# Side-chain swaps in a minibinder against a bacterial DUF5615 protein

An exposed β-strand poses a mixed chemical problem for a binder. Its backbone offers hydrogen bonds, but water already satisfies them, and a partner that displaces this water must also accommodate the surrounding side chains. On the bacterial DUF5615 domain-containing protein considered here, these include several arginines, aliphatic residues and the carboxylates of a neighbouring helical surface.

Target sequence: MTPTARLLLDQGLPRSAAERLRAAGVDATHVAELGMWAALDEEILERARQSGQVVVTLDADFHALLAVAGASAPSVLRLRVERLNGDACAKLILDVLAGCGAELVAGAAATADLTRVRLRRLPLTDHGS

Starting minibinder, 87 residues: QNFTPADYARIKELYVERLKKDPLFQGPERDRMLKVAVGFFNYTMGVDTGDPDASVEIPRKYLTAEFMETARRAIAEAKAQVAKEKQ

Co-folded model of the target and the binder:
Amino acid sequence: MTPTARLLLDQGLPRSAAERLRAAGVDATHVAELGMWAALDEEILERARQSGQVVVTLDADFHALLAVAGASAPSVLRLRVERLNGDACAKLILDVLAGCGAELVAGAAATADLTRVRLRRLPLTDHGS
Amino acid sequence: QNFTPADYARIKELYVERLKKDPLFQGPERDRMLKVAVGFFNYTMGVDTGDPDASVEIPRKYLTAEFMETARRAIAEAKAQVAKEKQ
Repeated sequence: MTPTARLLLDQGLPRSAAERLRAAGVDATHVAELGMWAALDEEILERARQSGQVVVTLDADFHALLAVAGASAPSVLRLRVERLNGDACAKLILDVLAGCGAELVAGAAATADLTRVRLRRLPLTDHGS
Repeated sequence: QNFTPADYARIKELYVERLKKDPLFQGPERDRMLKVAVGFFNYTMGVDTGDPDASVEIPRKYLTAEFMETARRAIAEAKAQVAKEKQ
């Protein structure tokens, strides 16, 4: 049995991606739905850590913050894609969850583009050593 | 249960043997699929041991529930077998 990742999408993603993910049965919330439209990356990370969620973002800065903090949670999925509509974003996220959901629940920094997913374990020990 | 480097080598050997017999690995993509599955093995063992460089890239072509669950199951079986051998 594979545990199911619960997702927190940051401001860079379409709100409709969260709606599409929920329609597909994924527990997904967009930060705007929580009134967090102006939240700092650190605040989004802390919310996801406390709630047991995986952050989904377009922004490289979330992984950098995890590395600086030496954090084991939350997992962060970074999408390295051009501006996608909500359907395309949701499709990519669903594909990642189908293959790597268990690793995201266990703790990982993940990057996905149209051709591959890269996983790195948490805590990230290094871009500064 | 603490595995030594020799234990991890044995676990990897059993994992690869298991996958080579698996129906999923009998097609024209066999060699590439095995390389990806070994990368995933190395990532999983790196997580187990706290390896700061543990990472893996998985092509979207192989990013399916079937491939990933097969690899996960093979890892679990190999670890269990080596743990049993050590009793």

All structures and changes in binding described here come from computation, and none has been checked by experiment.

In the starting model, the binder lays its strand alongside the target's. Binder Ala54, Val56, Ile58 and Arg60 form backbone hydrogen bonds with target Arg121, Leu119, Val117 and Thr115, respectively. The binder's second helix adds Phe40, Tyr43 and Val47 to the interface, and its third adds Met68 and Arg72. Every swap is made in the binder, and each variant is built on and compared with the current lead, initially the starting design.

## p.Val56Glu

The swap p.Val56Glu is predicted to be severely damaging. Val56, in the binder's strand, pairs with the backbone of target Leu119 and rests against that residue. With glutamate here, no reliable complex is obtained. A likely reason is that a β-branched hydrophobe, well suited to a strand, gives way to a charge that is costly to bury beside leucine.

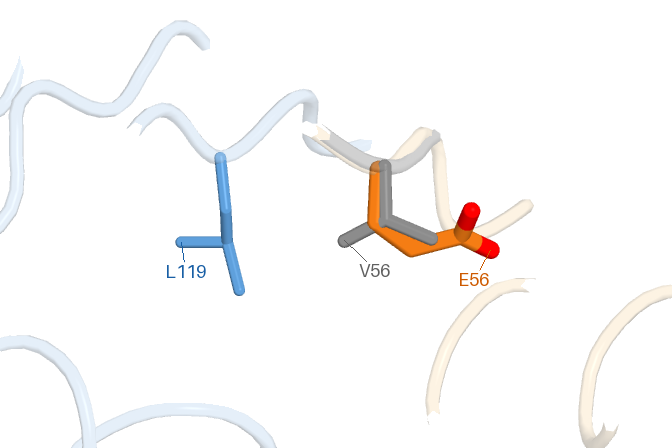
The swap p.Val56Glu beside target Leu119, with the old side chain in gray, the new one in orange and the target in blue. The close-ups each come from a single predicted structure, whose polar contacts are dashed; a bond that most other predictions lack is treated as absent in the text.

## p.Gly46Met/p.Val56Ser

Together, p.Gly46Met/p.Val56Ser are predicted to diminish binding sharply. Binder Gly46, in the second helix, only grazes target Arg121 in the current lead, and the variant cannot be placed with confidence. Serine probably gives up the nonpolar contact of Val56 with target Leu119, while methionine may crowd the space beside the helix. The two effects cannot be separated.

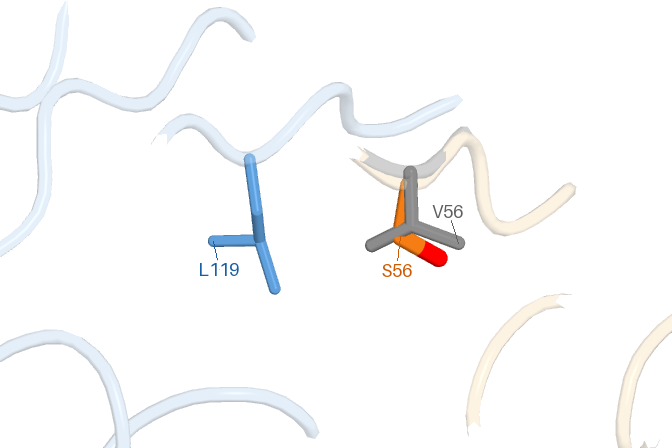
The swap p.Val56Ser, shown with target Leu119.

## p.Glu57Val/p.Arg72Pro

The variant p.Glu57Val/p.Arg72Pro is predicted to be highly damaging. It removes salt bridges from separate parts of the interface, between binder Glu57 and target Arg116 and between binder Arg72 and target Glu103, and no dependable bound arrangement remains. Proline also lacks the amide hydrogen a helix needs, so it may distort the third helix.

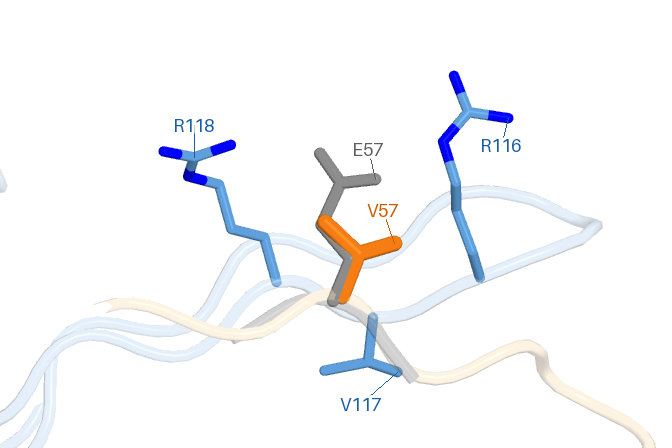
The swap p.Glu57Val opposite target Arg116, Val117 and Arg118.

## p.Leu63Ala

Shortening a loop side chain through p.Leu63Ala is predicted to boost binding, and this variant becomes the current lead. Leucine lies against target Gly99 and Val117, whereas alanine only brushes these residues and target Asp95 and Cys100. Binder Arg60 also loses its packing against Asp95. Lighter contact does not itself explain the gain, although a smaller residue may let the loop settle with less strain.

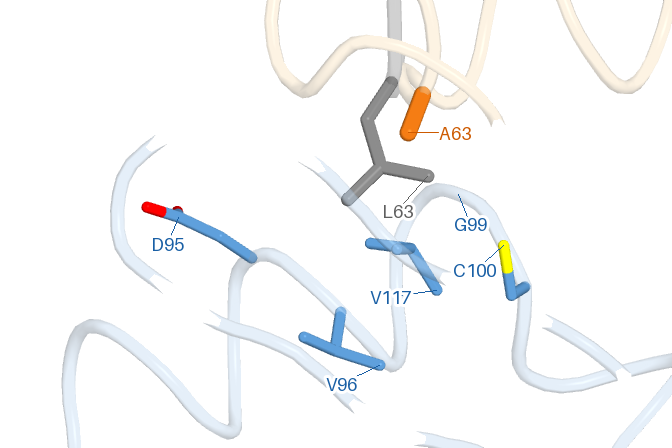
The swap p.Leu63Ala among target Asp95, Val96, Gly99, Cys100 and Val117.

## p.Tyr43Glu/p.Asp51Glu

The pair p.Tyr43Glu/p.Asp51Glu is predicted to diminish binding. From the second helix, binder Tyr43 spans target Leu119, Arg120 and Arg121. Glutamate forms hydrogen bonds with Arg121 but retains packing only against Arg120. Binder Ser55 gains contact with target Arg118, while binder Ala54 loses its backbone bond to Arg121. Neither acid at loop position 51 engages the target consistently, so loss of the aromatic ring is the likelier cause, though it is not isolated here.

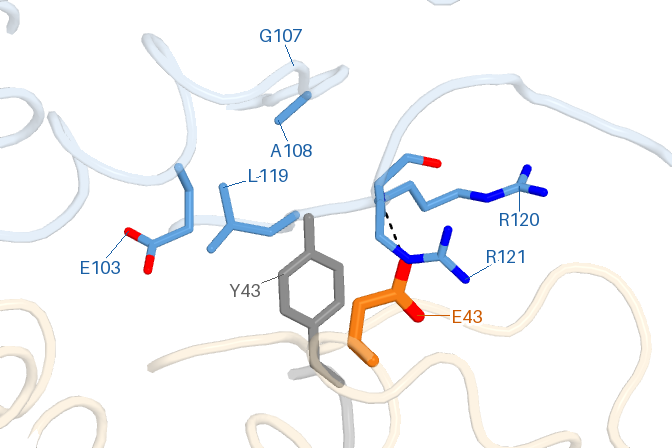
The swap p.Tyr43Glu with nearby target residues, including Leu119, Arg120 and Arg121.

## p.Glu69Asn

The swap p.Glu69Asn is predicted to be tolerated, with binding about unchanged, and is not carried forward. Glu69, on the binder's third helix, makes a glancing contact with target Thr2 that asparagine does not maintain. Packing between binder Arg72 and target Ala102 also disappears, suggesting that neither contact contributes much.

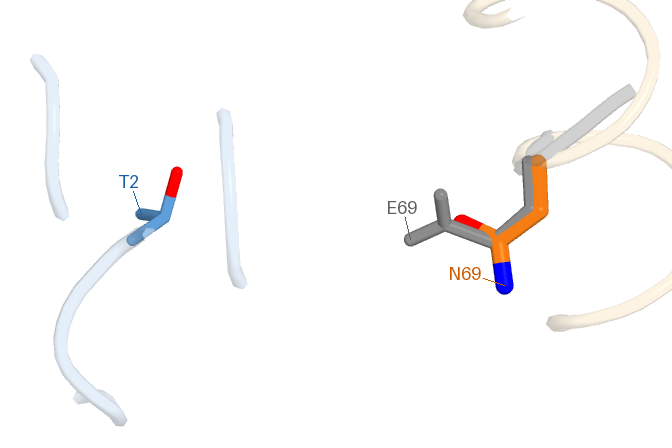
The swap p.Glu69Asn near target Thr2.

## p.Ile58Trp/p.Met68Trp

Introducing p.Ile58Trp/p.Met68Trp is predicted to diminish binding greatly. In the current lead, binder Ile58 pairs with the backbone of target Val117, and binder Met68 sits against target Gly99. The variant yields no credible complex. Glycine allows a close approach to the target helix, and there may be too little room for an indole there, beside the paired strands, or in both places.

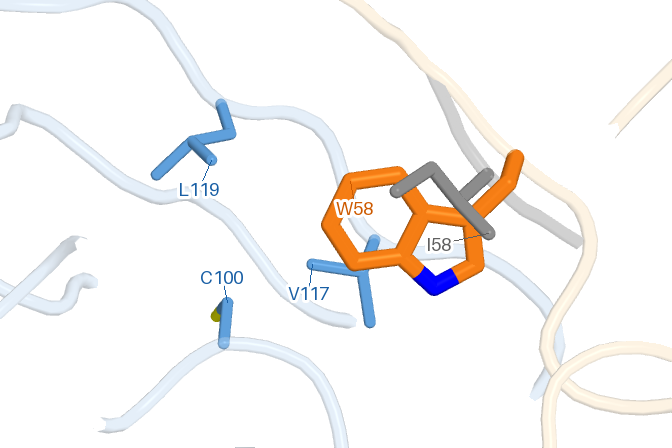
The swap p.Ile58Trp with target Cys100, Val117 and Leu119.

## p.Tyr43Asp/p.Ser55Trp

The combination p.Tyr43Asp/p.Ser55Trp is predicted to be strongly damaging. The short aspartate keeps none of the tyrosine's contacts. On the binder strand, tryptophan extends the serine's contact with target Arg120 to Ala109, Arg118 and Leu119. Binder Pro52 gains a backbone hydrogen bond to Arg120, but binder Ala54 loses its bond to target Arg121. The added surface apparently either fails to compensate for the missing tyrosine or is itself disruptive.

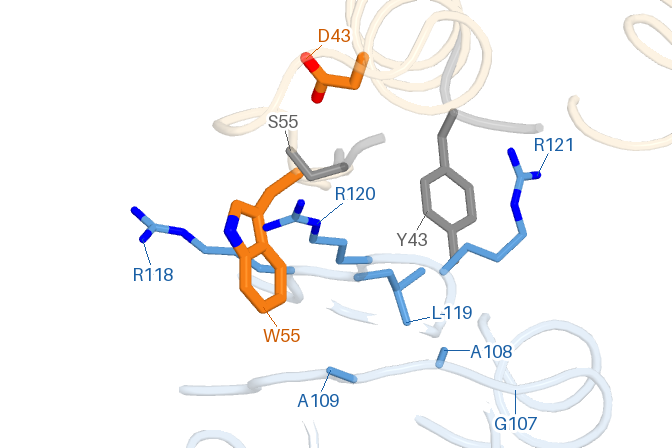
The swaps p.Tyr43Asp/p.Ser55Trp beside target Gly107 to Ala109 and Arg118 to Arg121.

## p.Met45Ala/p.Glu57Asp

The variant p.Met45Ala/p.Glu57Asp is predicted to be advantageous, and both swaps join p.Leu63Ala in the current lead. Binder Glu57 forms a salt bridge with target Arg116 and merely rests against Arg118, whereas aspartate packs and pairs its charge with both. Alternate residues of a strand project from the same face, and the shorter acid may fit better between these arginines. Position 45, in the second helix, has no persistent target contact before or after, but an indirect contribution cannot be excluded.

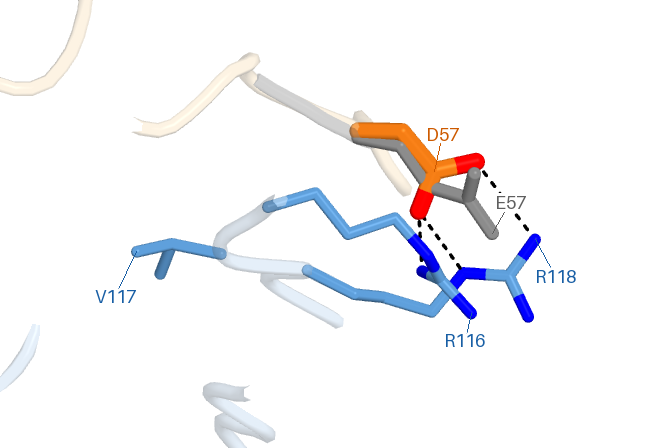
The swap p.Glu57Asp facing target Arg116, Val117 and Arg118.

## p.Arg72Tyr

On its own, p.Arg72Tyr is predicted to diminish binding substantially. Binder Arg72 donates a hydrogen bond to the backbone of target Gly99, lies against Ala102 and forms a salt bridge with Glu103. Tyrosine engages only Glu103, through packing and a hydrogen bond. Binder Phe40 loses contact with Glu103, and binder Ala54 with target Arg121. New contacts from binder Tyr43 to Glu103 and from binder Arg60 to target Leu92 appear insufficient to replace the arginine's charge and backbone bond.

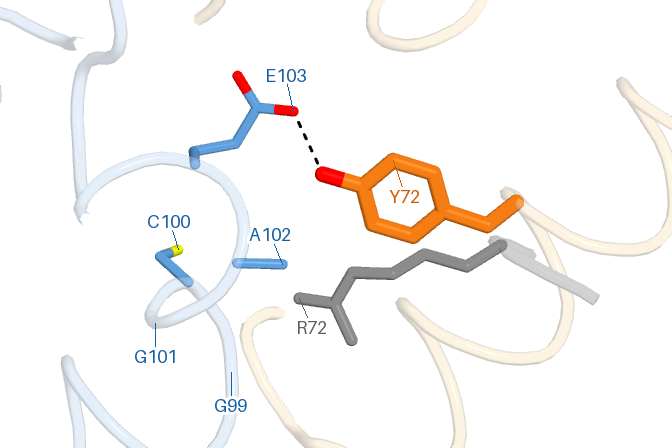
The swap p.Arg72Tyr against target Gly99 to Glu103.

## p.Asp57Asn

Neutralizing the strand's aspartate with p.Asp57Asn is predicted to be tolerated, and the current lead keeps Asp57. Asparagine still lies against target Arg116 and Arg118, with a hydrogen bond to Arg116 in place of the salt bridges. Binder Ala65 loses contact with target Ala98. The similar outcome suggests that a short polar side chain matters more here than a formal charge.

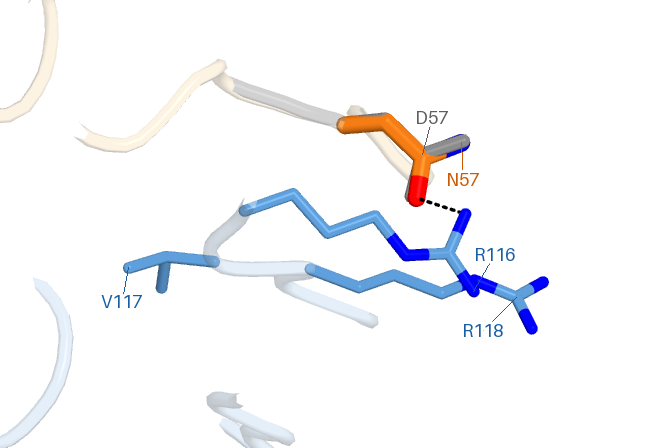
The swap p.Asp57Asn with target Arg116, Val117 and Arg118.

## p.Ala54Ser/p.Ile58Gln

The double swap p.Ala54Ser/p.Ile58Gln is predicted to be very damaging. Binder Ala54 and Ile58 pair with the backbones of target Arg121 and Val117, and the variant has no trustworthy placement on the target. Both new residues could in principle form the same backbone bonds, so their greater polarity or altered shape is a plausible cause, with the share of each unknown.

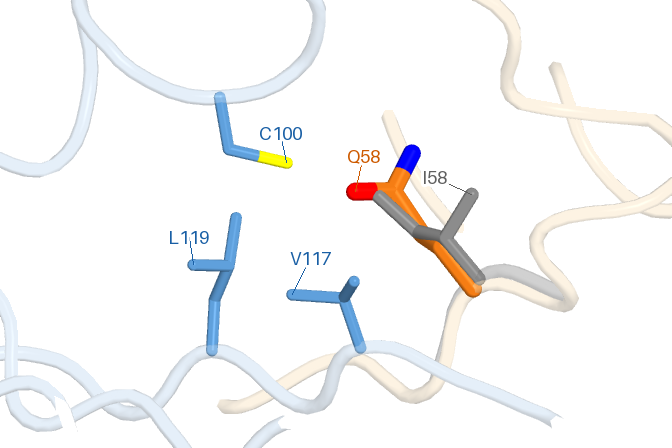
The swap p.Ile58Gln, overlaid on the earlier design's pose, with target Cys100, Val117 and Leu119.

## p.Arg72Val

The swap p.Arg72Val is predicted to diminish binding drastically. No convincing complex is obtained. Valine is too short to reproduce the arginine's reach, and its side chain can neither bond to the backbone of target Gly99 nor pair with Glu103. As with tyrosine, the loss of a long cationic donor probably underlies the result.

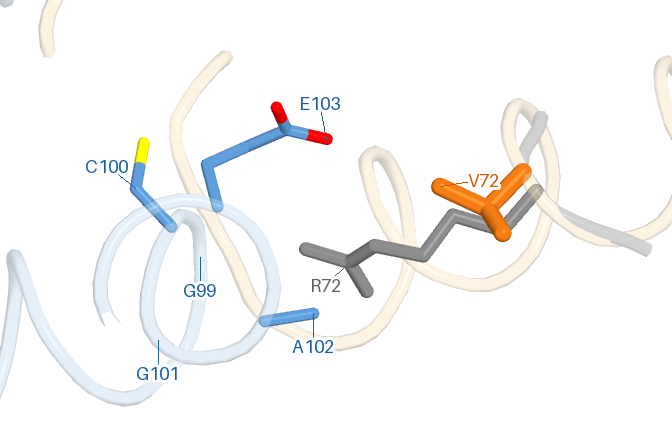
The swap p.Arg72Val beside target Gly99 to Glu103.

## p.Tyr43Gln

A strongly damaging effect is predicted for p.Tyr43Gln. Glutamine forms a hydrogen bond to the backbone of target Arg121 but gives up the ring's packing across Leu119 to Arg121. Binder Ala54 disengages from Arg121, and binder Asp57 loses its salt bridge to target Arg116. This variant isolates position 43 and suggests that the tyrosine braces the end of the paired strands, since the Ala54 backbone bond is also lost in the glutamate and aspartate variants.

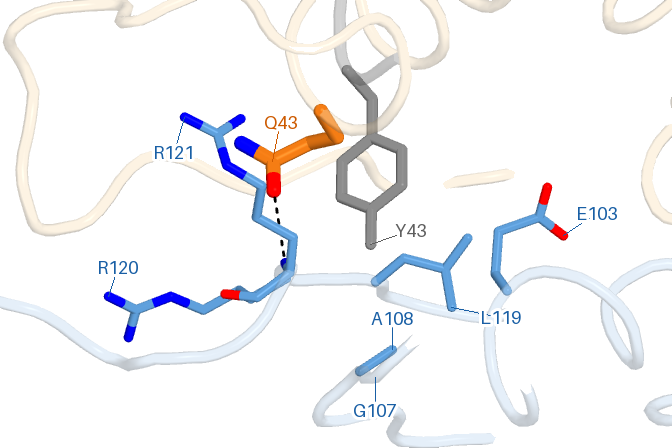
The swap p.Tyr43Gln with target residues including Glu103, Leu119, Arg120 and Arg121.

## p.Ile58Arg

Placing a charge in the strand with p.Ile58Arg is predicted to be severely damaging. The current lead pairs this position with target Val117, whereas the variant cannot be reliably positioned at all. The nearby target residues Val96, Cys100, Val117 and Leu119 are largely nonpolar. A preference for a compact hydrophobe would explain this result and agree with the variants containing tryptophan and glutamine.

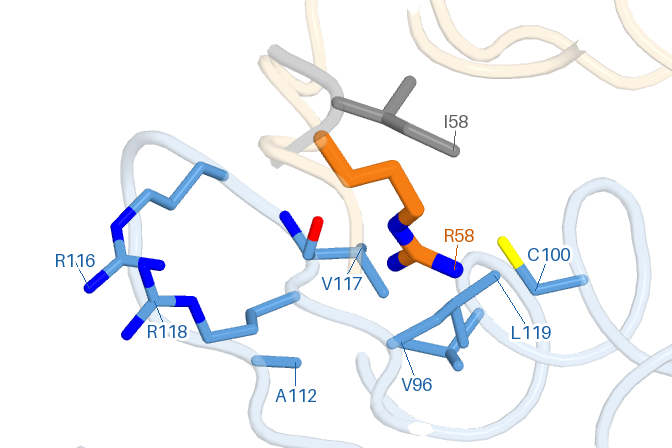
The swap p.Ile58Arg, overlaid on the earlier design's pose, with target residues including Val96, Cys100, Val117 and Leu119.

## p.Ser55Thr/p.Arg72Tyr

Combining p.Ser55Thr/p.Arg72Tyr is predicted to diminish binding steeply. Threonine exchanges the serine's packing against target Arg120 for a hydrogen bond to the backbone of target Leu119. Tyrosine again engages only target Glu103, with the same losses at binder Phe40 and Ala54 and the same gain at binder Arg60. Because p.Arg72Tyr alone carries a large predicted penalty, it probably suffices to explain this one, and threonine offers no rescue.

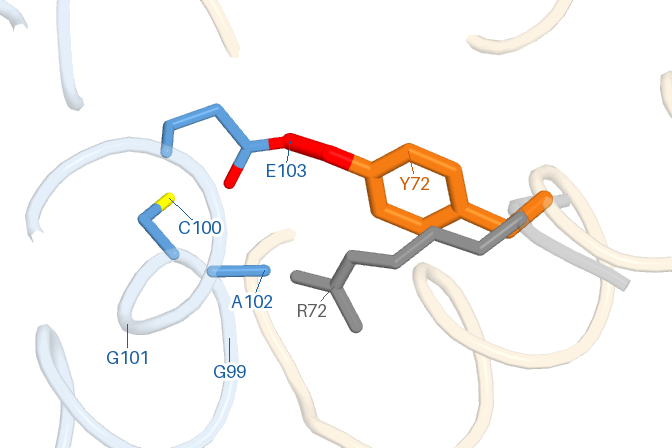
The p.Arg72Tyr swap of this pair, with target Gly99 to Glu103.

## p.Asp51Trp

The swap p.Asp51Trp is predicted to be tolerated without a clear benefit, so the current lead stands. Asp51, in a binder loop, only skims target Arg121. Trp51 bonds to that residue through its own backbone, and binder Asp53 gains a hydrogen bond to target Thr125. Acceptance of so different a side chain suggests that this position remains largely exposed to solvent.

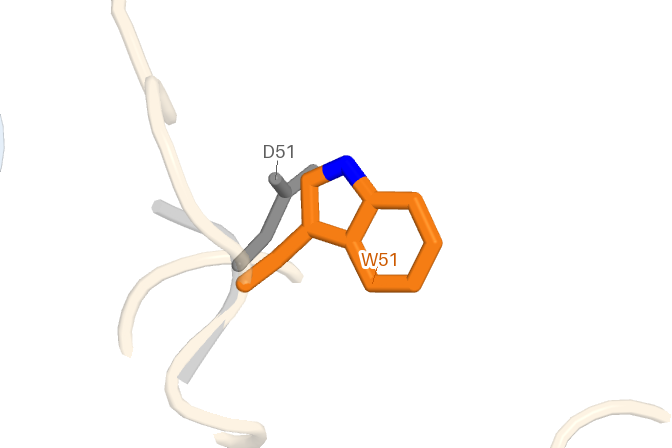
The swap p.Asp51Trp, with no target residue close enough to be drawn.

## p.Ser55Asn/p.Asp57Glu

The strand variant p.Ser55Asn/p.Asp57Glu is predicted to be damaging. Asparagine preserves the serine's contact with target Arg120. Glutamate still lies against target Arg116 and Arg118 but forms a salt bridge only with the former. Since neutral Asn57 is tolerated, extra length is a more plausible fault than the missing bridge, although the swap at position 55 may also contribute.

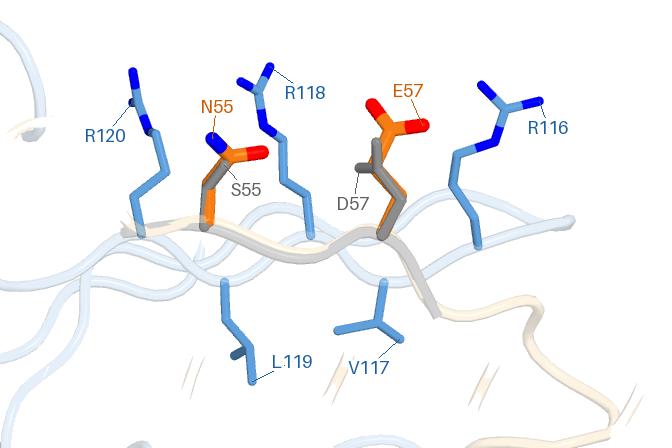
The swaps p.Ser55Asn/p.Asp57Glu along target Arg116 to Arg120.

## p.Arg32Glu

The charge reversal p.Arg32Glu is predicted to boost binding greatly and is carried into the current lead. Neither residue at this position in the second helix holds a lasting contact with the target, and binder Ala65 loses its packing against target Ala98, so the contacts do not explain the gain. A more negative binder may be better attracted to the arginine-rich site, or glutamate may stabilize the binder's own fold.

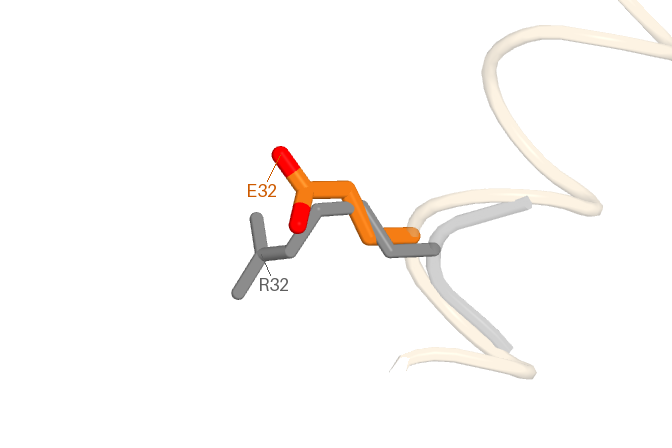
The swap p.Arg32Glu, with no target residue near enough to appear.

## The final design

The best design overall carries p.Arg32Glu/p.Met45Ala/p.Glu57Asp/p.Leu63Ala. It is predicted to bind far better than the starting design, and its interface is modelled with confidence.

Final sequence: QNFTPADYARIKELYVERLKKDPLFQGPERDEMLKVAVGFFNYTAGVDTGDPDASVDIPRKYATAEFMETARRAIAEAKAQVAKEKQ

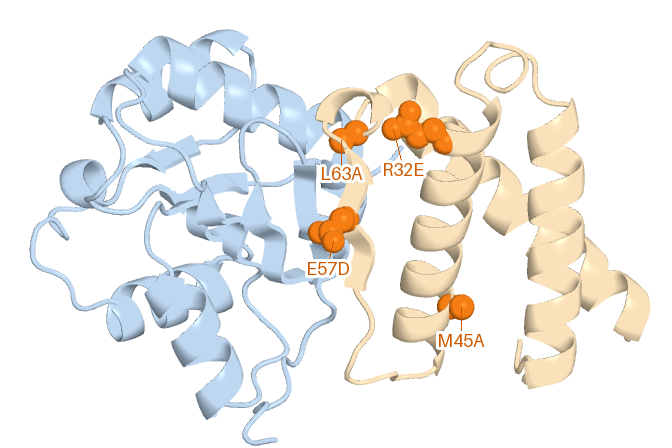
The whole final complex, with the target in pale blue, the binder in pale orange and side chains that differ from the start as orange spheres.

## What this target wants from a binder

The predictions favor a binder that pairs its backbone with target Thr115 to Arg121 through positions 54, 56, 58 and 60. Compact hydrophobes suit binder positions 56 and 58, where every variant with a polar, charged or bulky replacement fares badly. Position 57 appears to prefer a short polar residue, aspartate or asparagine, against target Arg116 and Arg118; the final model retains this packing without the salt bridges. Binder Arg60 also pairs with target Asp95, although no swap tests its importance.

Around the strand, the predictions favor tyrosine at binder position 43, covering target Leu119 to Arg121, and arginine at 72, linking the backbone of target Gly99 with the carboxylate of Glu103. Alanine is preferred to leucine at binder position 63, and glutamate to arginine at 32, away from direct contact, while positions 51 and 69 accept the single swaps tried. The changes to avoid are those that put polarity or bulk at the strand's hydrophobic positions, trade the tyrosine ring for a smaller polar group, or remove the arginine that reaches the target's helical surface.